The target is a CheY chemotaxis protein, or a CheY-like receiver (REC) domain, from Algoriphagus; the sequence may be one domain of it.

Target sequence: MQILLIEDDLLEQARFSQTLALLHFEIIIIHAEDGQEALDILTTAKTLPNLILLDLNMPRLNGIEFLKKIRTMPNLKLIPVVVFSTSTNLSDINSCYELGIASFIQKPFDHKLYKETVKSLINYWSIRTLHTITPK

The binder is a nanobody, with residues numbered sequentially along the chain shown.

Starting nanobody: EVQLVESGGGLVQPGGSLRLSCTASGMEFINYVLGWYRQAPGNQRELAATINHHGNAKYADSVKGRFTISRDKNTVYLQMNSLKPEDTAVYYCHLVFFTEDMEELEYWGQGTQVTVSS

Every structure here is computed, and every effect I report rests on how a structure prediction model rates the interface, not on a measurement.

### Mutant 1: Asn31 to Phe

In comparison to the reference, here the starting nanobody, the binder carrying Asn31 to Phe shows a predicted gain in affinity for the target. Position 31 is in CDR1. The old Asn31 packs against Ser17 and Gln18 of the target and hydrogen-bonds to Gln18. Phe31 gives up that hydrogen bond but keeps both packing contacts and adds the target's Ala14 and Ala21. A likely reason is that a large aromatic side chain buries more surface against the two alanines than a small polar one can. Phe31 is carried forward, and this mutant is the new reference.

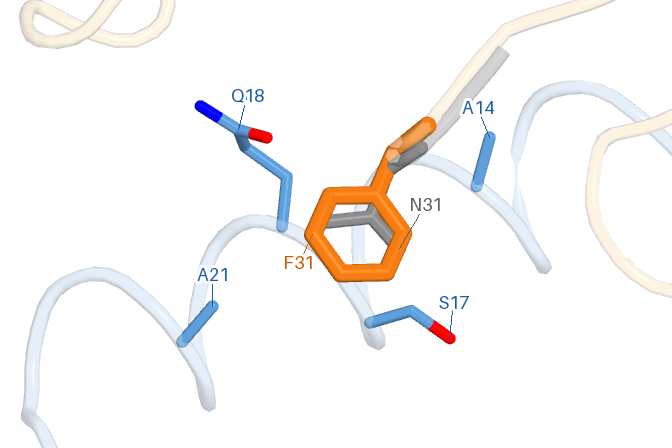
Close-up of Asn31 to Phe, with the old side chain in gray, the new one in orange, and target residues Ala14, Ser17, Gln18 and Ala21 in blue. Here and below, any dashes link polar atoms that lie close in one sampled model; the text goes by what most predictions agree on, which may be fewer bonds.

### Mutant 2: Asn52 to Thr

What the Asn52 to Thr variant is predicted to do to binding, relative to the reference, is reduce it by a large margin. Asn52, in CDR2, does three things in the reference: it hydrogen-bonds to the backbone of the target's Leu10, hydrogen-bonds to Gln13, and packs on Leu10. Thr52 keeps only the packing. The neighboring binder residue His53 also loses its packing and its hydrogen bond to the target's Ser17. Thr can form hydrogen bonds too, but it is shorter and lacks the amide group, which probably explains why it doesn't replace what Asn was doing. Asn52 stays.

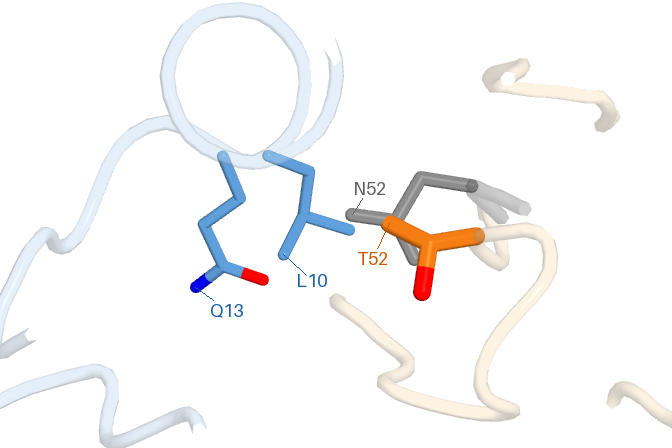
Close-up of Asn52 to Thr, with target residues Leu10 and Gln13.

### Mutant 3: His54 to Phe

Predicted affinity for the target after His54 to Phe: about unchanged. His54 is another CDR2 residue, and in the reference it packs on the target's own histidine, His31. Phe54 is modelled against Gln13 and Ile29 instead, while the binder's Asn56 picks up a hydrogen bond to His31. Contacts are exchanged rather than simply added, which may be why the result is level. The substitution is not carried forward, so His54 stays in the reference.

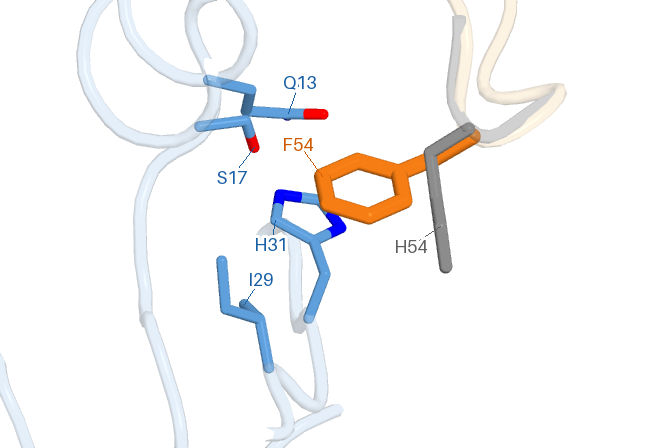
Close-up of His54 to Phe, with target residues Gln13, Ser17, Ile29 and His31.

### Mutant 4: His54 to Phe with Glu100 to Asp

Following His54 to Phe and Glu100 to Asp, the binder–target complex shows roughly unchanged predicted binding. This time Phe54 packs on both Gln13 and His31 of the target. In CDR3, Asp100 rests on the target's Leu22, just as Glu100 does. Asp has the same charge as Glu and is only slightly shorter, so a small effect at position 100 is unsurprising. Neither substitution is kept.

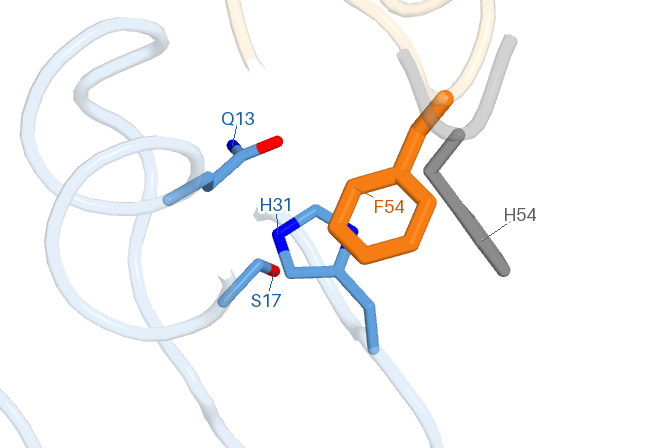
Close-up of His54 to Phe in this double mutant, with target residues Gln13, Ser17 and His31.

### Mutant 5: Val33 to Gln

Carrying Val33 to Gln, the complex with the target appears less stable than the reference, by prediction. Val33 is in CDR1 and packs on two target leucines, Leu10 and Leu11. Gln33 still packs on Leu10, but it trades the packing on Leu11 for a hydrogen bond to that residue's backbone. The binder's His53 also loses its packing on Ser17. My inference is that a polar side chain is a poor fit between two leucines, and that one new hydrogen bond doesn't make up for it. Val33 stays.

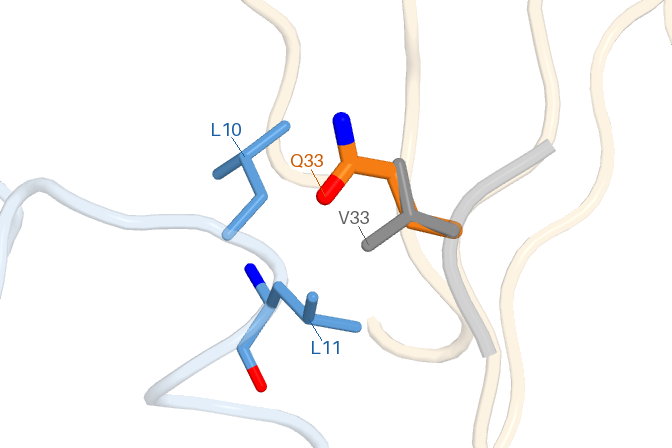
Close-up of Val33 to Gln, with target residues Leu10 and Leu11.

### Mutant 6: Phe31 to Leu with Tyr32 to Phe

Against the target, Phe31 to Leu plus Tyr32 to Phe makes for a much worse binder, as predicted. In the reference, Phe31 packs on Ala14, Ser17, Gln18 and Ala21, while its CDR1 neighbor Tyr32 has only a marginal contact with Ala14. With both changed, the model no longer places either residue reliably, so there are no new contacts to interpret. Leu is smaller than Phe and not aromatic, which may matter at position 31, but this pair alone can't say which substitution does the damage. Neither is kept.

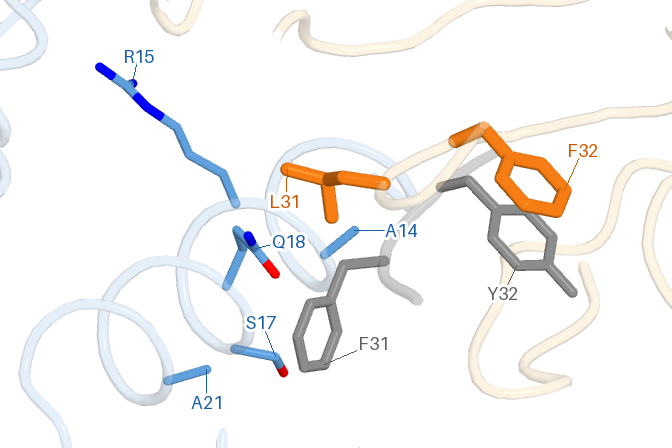
Close-up of Phe31 to Leu and Tyr32 to Phe, with target residues Ala14, Arg15, Ser17, Gln18 and Ala21.

### Mutant 7: Tyr32 to Phe with His54 to Phe and Glu100 to Asp

In comparison to the reference, the binder carrying Tyr32 to Phe, His54 to Phe and Glu100 to Asp shows almost no predicted change in affinity for the target. This is mutant 4 with Tyr32 to Phe added, and both come out level with the same reference. Phe32 has the same slight contact with the target's Ala14 that Tyr32 has, so losing the hydroxyl seems to cost little in this setting. That shifts suspicion for mutant 6 toward Leu31, without proving it. Elsewhere, Phe98 of the binder gains packing on His111 and Met102 loses its packing on Gln18. The reference is unchanged.

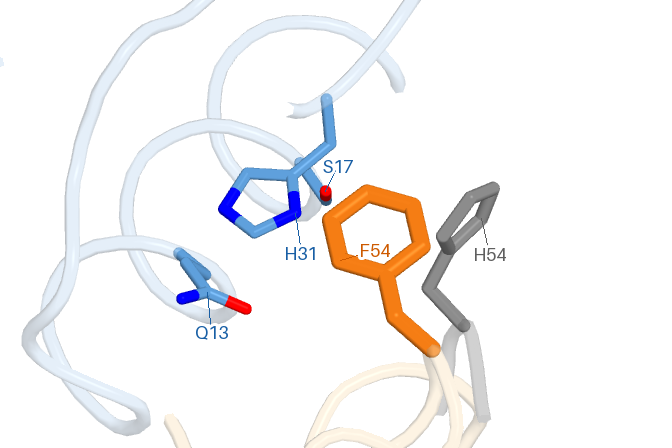
Close-up of His54 to Phe in this triple mutant, with target residues Gln13, Ser17 and His31.

### Mutant 8: Tyr32 to Leu with Asn56 to Lys and Met102 to Phe

What the Tyr32 to Leu, Asn56 to Lys and Met102 to Phe variant does to binding, relative to the reference, is expected to be a reduction. Leu32 still just grazes Ala14. In CDR2, Asn56 hydrogen-bonds to the target's Gln13 and packs on Glu33; Lys56 turns to His31, packing on it and hydrogen-bonding to its backbone, and forms a salt bridge with Glu37. In CDR3, Met102 packs on Arg15, Gln18, Leu22 and His111, whereas Phe102 loses Arg15 and Gln18 and gains Thr19. Several polar contacts also appear elsewhere, including a salt bridge from the binder's Lys58 to Asp8. The contact list looks busier yet the prediction is worse, so the contacts don't explain this one, and no single substitution can be blamed. None is kept.

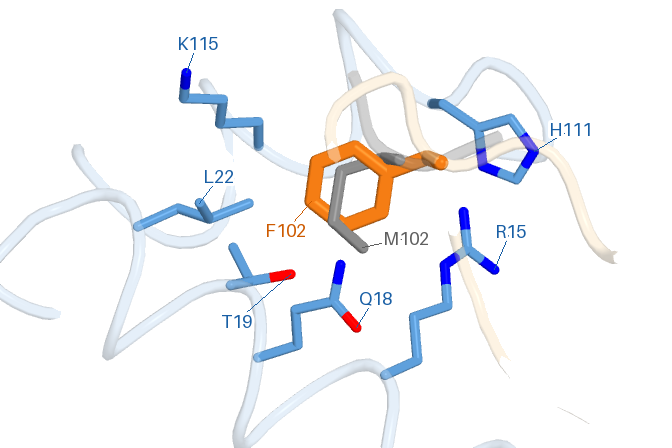
Close-up of Met102 to Phe, with target residues Arg15, Gln18, Thr19, Leu22, His111 and Lys115.

### Mutant 9: Asp101 to His

Predicted affinity for the target after Asp101 to His: about the same. Asp101 is in CDR3 and makes only a fleeting contact with the target's His111; His101 has no lasting contact at all. Two other binder residues lose packing, His53 on Ser17 and Glu100 on Leu22, with no visible penalty. A side chain that does so little at the interface is probably easy to replace. Asp101 remains in the reference.

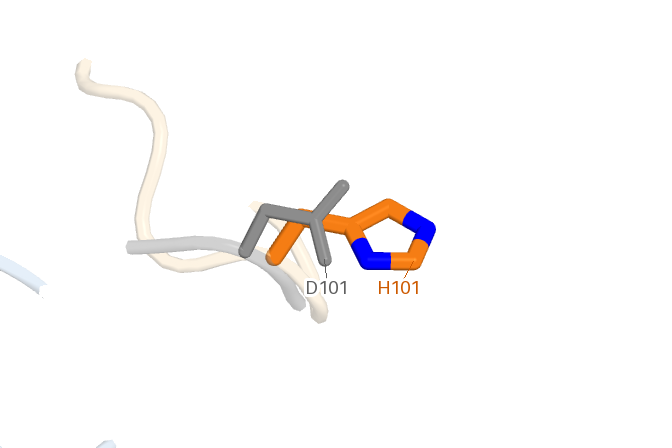
Close-up of Asp101 to His, with no target residue near enough to be drawn.

### Mutant 10: Glu100 to Tyr with Asp101 to Gly

Following Glu100 to Tyr and Asp101 to Gly, the binder–target complex shows impaired predicted binding. Tyr100 packs on the target's Leu22, as Glu100 does, and Gly101 loses the faint contact with His111. His53 again loses its packing on Ser17, but mutant 9 has that same loss and stays level. The listed contacts therefore don't account for the drop. Losing two negative charges may contribute, though the pair can't be separated. Both original residues stay.

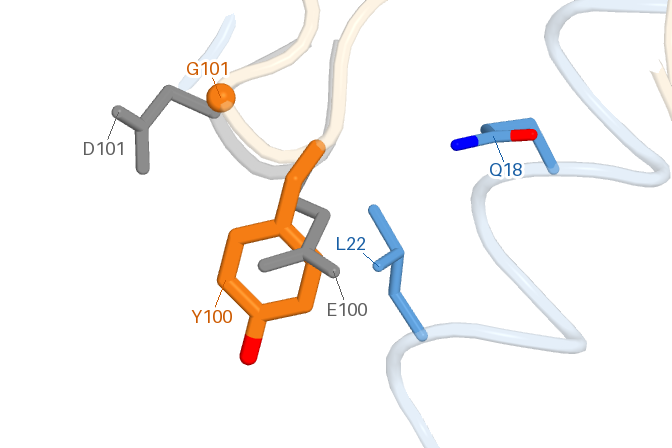
Close-up of Glu100 to Tyr and Asp101 to Gly, with target residues Gln18 and Leu22.

### Mutant 11: Phe31 to Gln with His54 to Asn and Met102 to Gln

Carrying Phe31 to Gln, His54 to Asn and Met102 to Gln, the complex with the target appears far less stable than the reference, according to the model. In the reference, Phe31 covers Ala14, Ser17, Gln18 and Ala21, His54 packs on His31, and Met102 packs on Arg15, Gln18, Leu22 and His111. None of the three replacements settles into a dependable position. Swapping two large nonpolar side chains for polar ones plausibly weakens the packing, but the share of each substitution is unknown. The reference still carries only Phe31 as a change from the start.

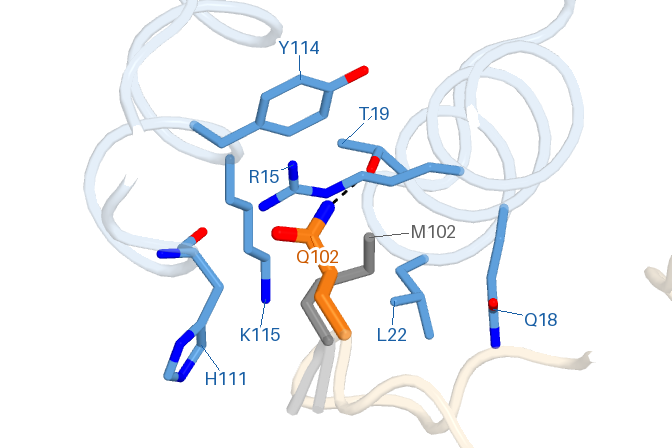
Close-up of Met102 to Gln, with target residues Arg15, Gln18, Thr19, Leu22, His111, Tyr114 and Lys115.

### Mutant 12: Ile30 to Glu with His54 to Phe and Thr99 to Asp

Against the target, Ile30 to Glu, His54 to Phe and Thr99 to Asp together make for a better binder, by prediction. Phe54 packs on Gln13, Ile29 and His31, a wider set than His54 reaches. Residue 30, in CDR1, has no steady target contact before or after, and residue 99, in CDR3, only skims Gln18 and Leu22 either way. Nearby, the binder's Phe29 gains packing on Gln18 and Ala21, and His53 gains Gln13, while Glu100 loses Leu22. His54 to Phe is level on its own in mutant 3, so the gain seems to need at least one of the new acidic residues, but the contacts don't show how. All three substitutions are carried forward in the new reference.

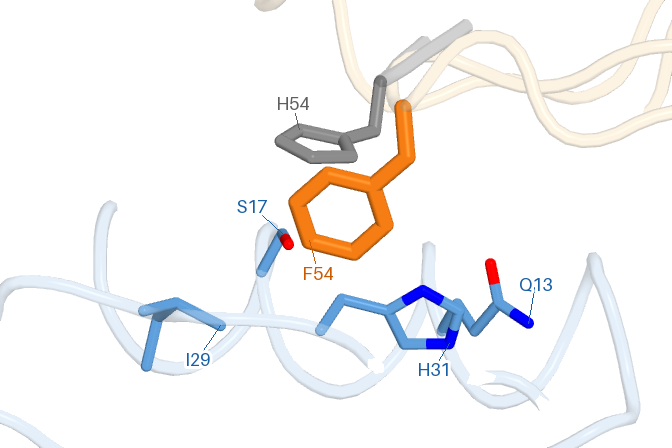
Close-up of His54 to Phe in this triple mutant, with target residues Gln13, Ser17, Ile29 and His31.

### Mutant 13: Glu28 to Thr

In comparison to the reference, the binder carrying Glu28 to Thr shows little or no predicted change in affinity for the target. Neither Glu28 nor Thr28, in CDR1, has a steady contact with the target. In CDR3, the backbones of Asp99 and Asp101 gain hydrogen bonds to Gln18 and His111, while Met102 loses its backbone hydrogen bond to His111 and Phe98 loses its packing there. With no direct role at the interface, position 28 plausibly tolerates the loss of its charge. Glu28 stays.

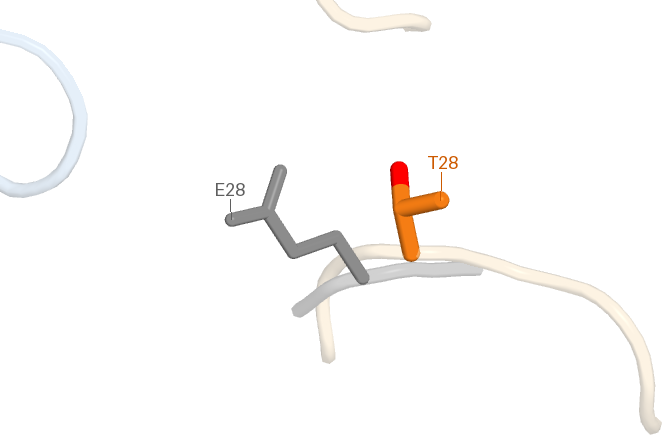
Close-up of Glu28 to Thr, with no target residue near enough to be drawn.

### Mutant 14: Asn56 to Thr with Met102 to Leu

What the Asn56 to Thr and Met102 to Leu variant is predicted to do to binding, relative to the reference, is improve it. Asn56 hydrogen-bonds to the target's Gln13 and His31 and packs on Glu33. Thr56 keeps all of that and adds packing on Leu10 and Gln13. Leu102 holds on to Leu22, His111 and the backbone hydrogen bond to His111, but exchanges packing on Arg15 and Thr19 for Gln18. Thr can offer both a hydroxyl and a methyl group, which suits a spot with polar and nonpolar neighbors. Still, the two substitutions arrive together, so the gain can't be divided between them. Both are carried forward in the new reference.

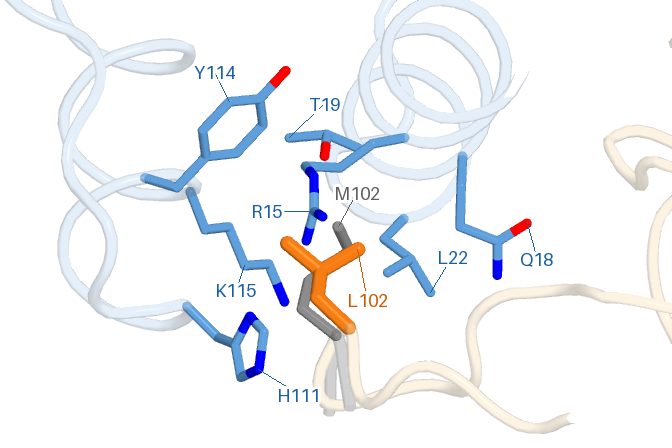
Close-up of Met102 to Leu, with target residues Arg15, Gln18, Thr19, Leu22, His111, Tyr114 and Lys115.

### Mutant 15: Phe54 to Val

Predicted affinity for the target after Phe54 to Val: essentially unchanged. Phe54 packs on Gln13, Ile29 and His31, and the smaller Val54 keeps only His31. Elsewhere in the binder, Phe29 gains Leu22, Phe31 gains Ala14, and the backbone of Asp99 gains a hydrogen bond to Gln18, while Glu100 loses Leu22. Those gains may offset the lost packing. Phe54 stays.

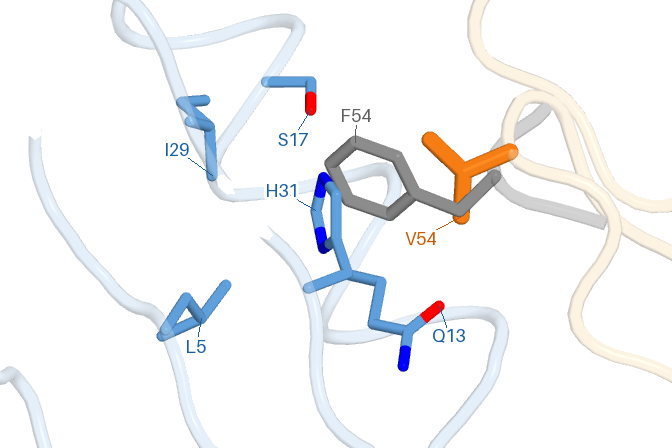
Close-up of Phe54 to Val, with target residues Leu5, Gln13, Ser17, Ile29 and His31.

### Mutant 16: Phe98 to Met

Following Phe98 to Met, the binder–target complex shows much the same predicted binding. Phe98, in CDR3, packs on Leu11, Ala14, Arg15 and Gln18, and its backbone hydrogen-bonds to Gln18. Met98 loses only the packing on Gln18. Met is also large and nonpolar, which probably explains why it serves about as well. Phe98 stays.

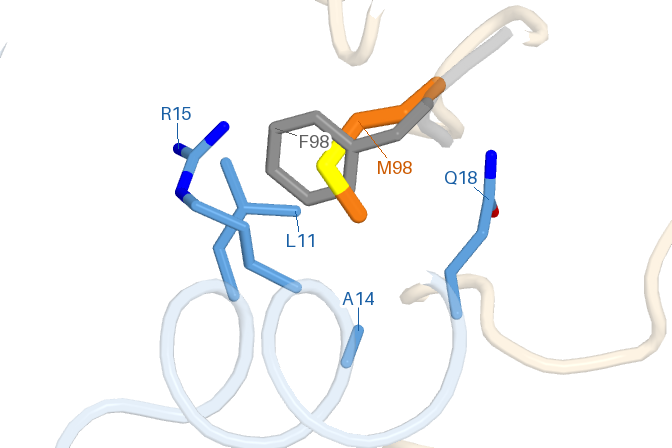
Close-up of Phe98 to Met, with target residues Leu11, Ala14, Arg15 and Gln18.

### Where the design ends up

The overall best is mutant 14, predicted to be far better than the starting nanobody. It carries Ile30 to Glu, Asn31 to Phe, His54 to Phe, Asn56 to Thr, Thr99 to Asp and Met102 to Leu.

Final nanobody: EVQLVESGGGLVQPGGSLRLSCTASGMEFEFYVLGWYRQAPGNQRELAATINHFGTAKYADSVKGRFTISRDKNTVYLQMNSLKPEDTAVYYCHLVFFDEDLEELEYWGQGTQVTVSS

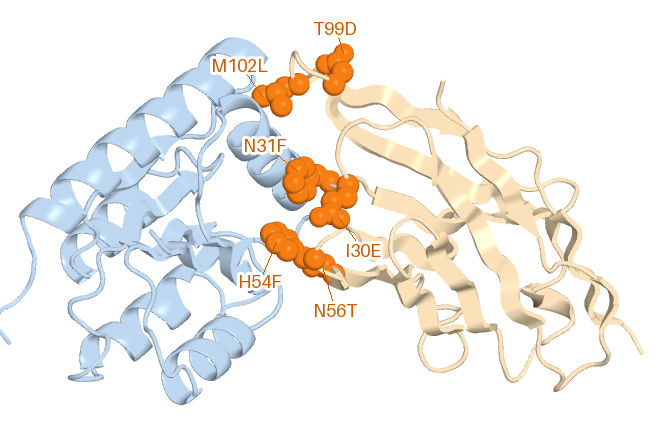
The whole final complex, with the target in pale blue, the binder in pale orange, and the side chains that differ from the start shown as orange spheres.

### What this target wants from a binder

The predictions favor a nonpolar core with a few well-placed hydrogen bonds. At position 31 they favor Phe, over Ala14, Ser17, Gln18 and Ala21 of the target; Leu and Gln both appear in mutants that do much worse, though never alone. Position 33 wants a nonpolar side chain such as Val against Leu10 and Leu11, and Gln there is predicted to cost affinity. Position 98 accepts Phe or Met.

Asn52 is the clearest polar requirement. It hydrogen-bonds to the Leu10 backbone and to Gln13, and even Thr is a poor substitute. Position 56 seems to suit a small side chain that can both hydrogen-bond and pack. Thr is part of a gain and Lys part of a loss, but both come with other substitutions. Position 102 appears to favor Leu or Met, with the same caution about Phe and Gln.

Position 54 is forgiving: His, Phe and Val can all come out level, and the loss with Asn is shared with two other substitutions. Glu or Asp at position 100 is a safe choice. Acidic residues at 30 and 99 accompany a gain that their contacts don't explain, so treat them as a lead to test one at a time. Above all, the predictions favor avoiding polar replacements in the nonpolar core, and avoiding the trade of Asn52 for something merely similar.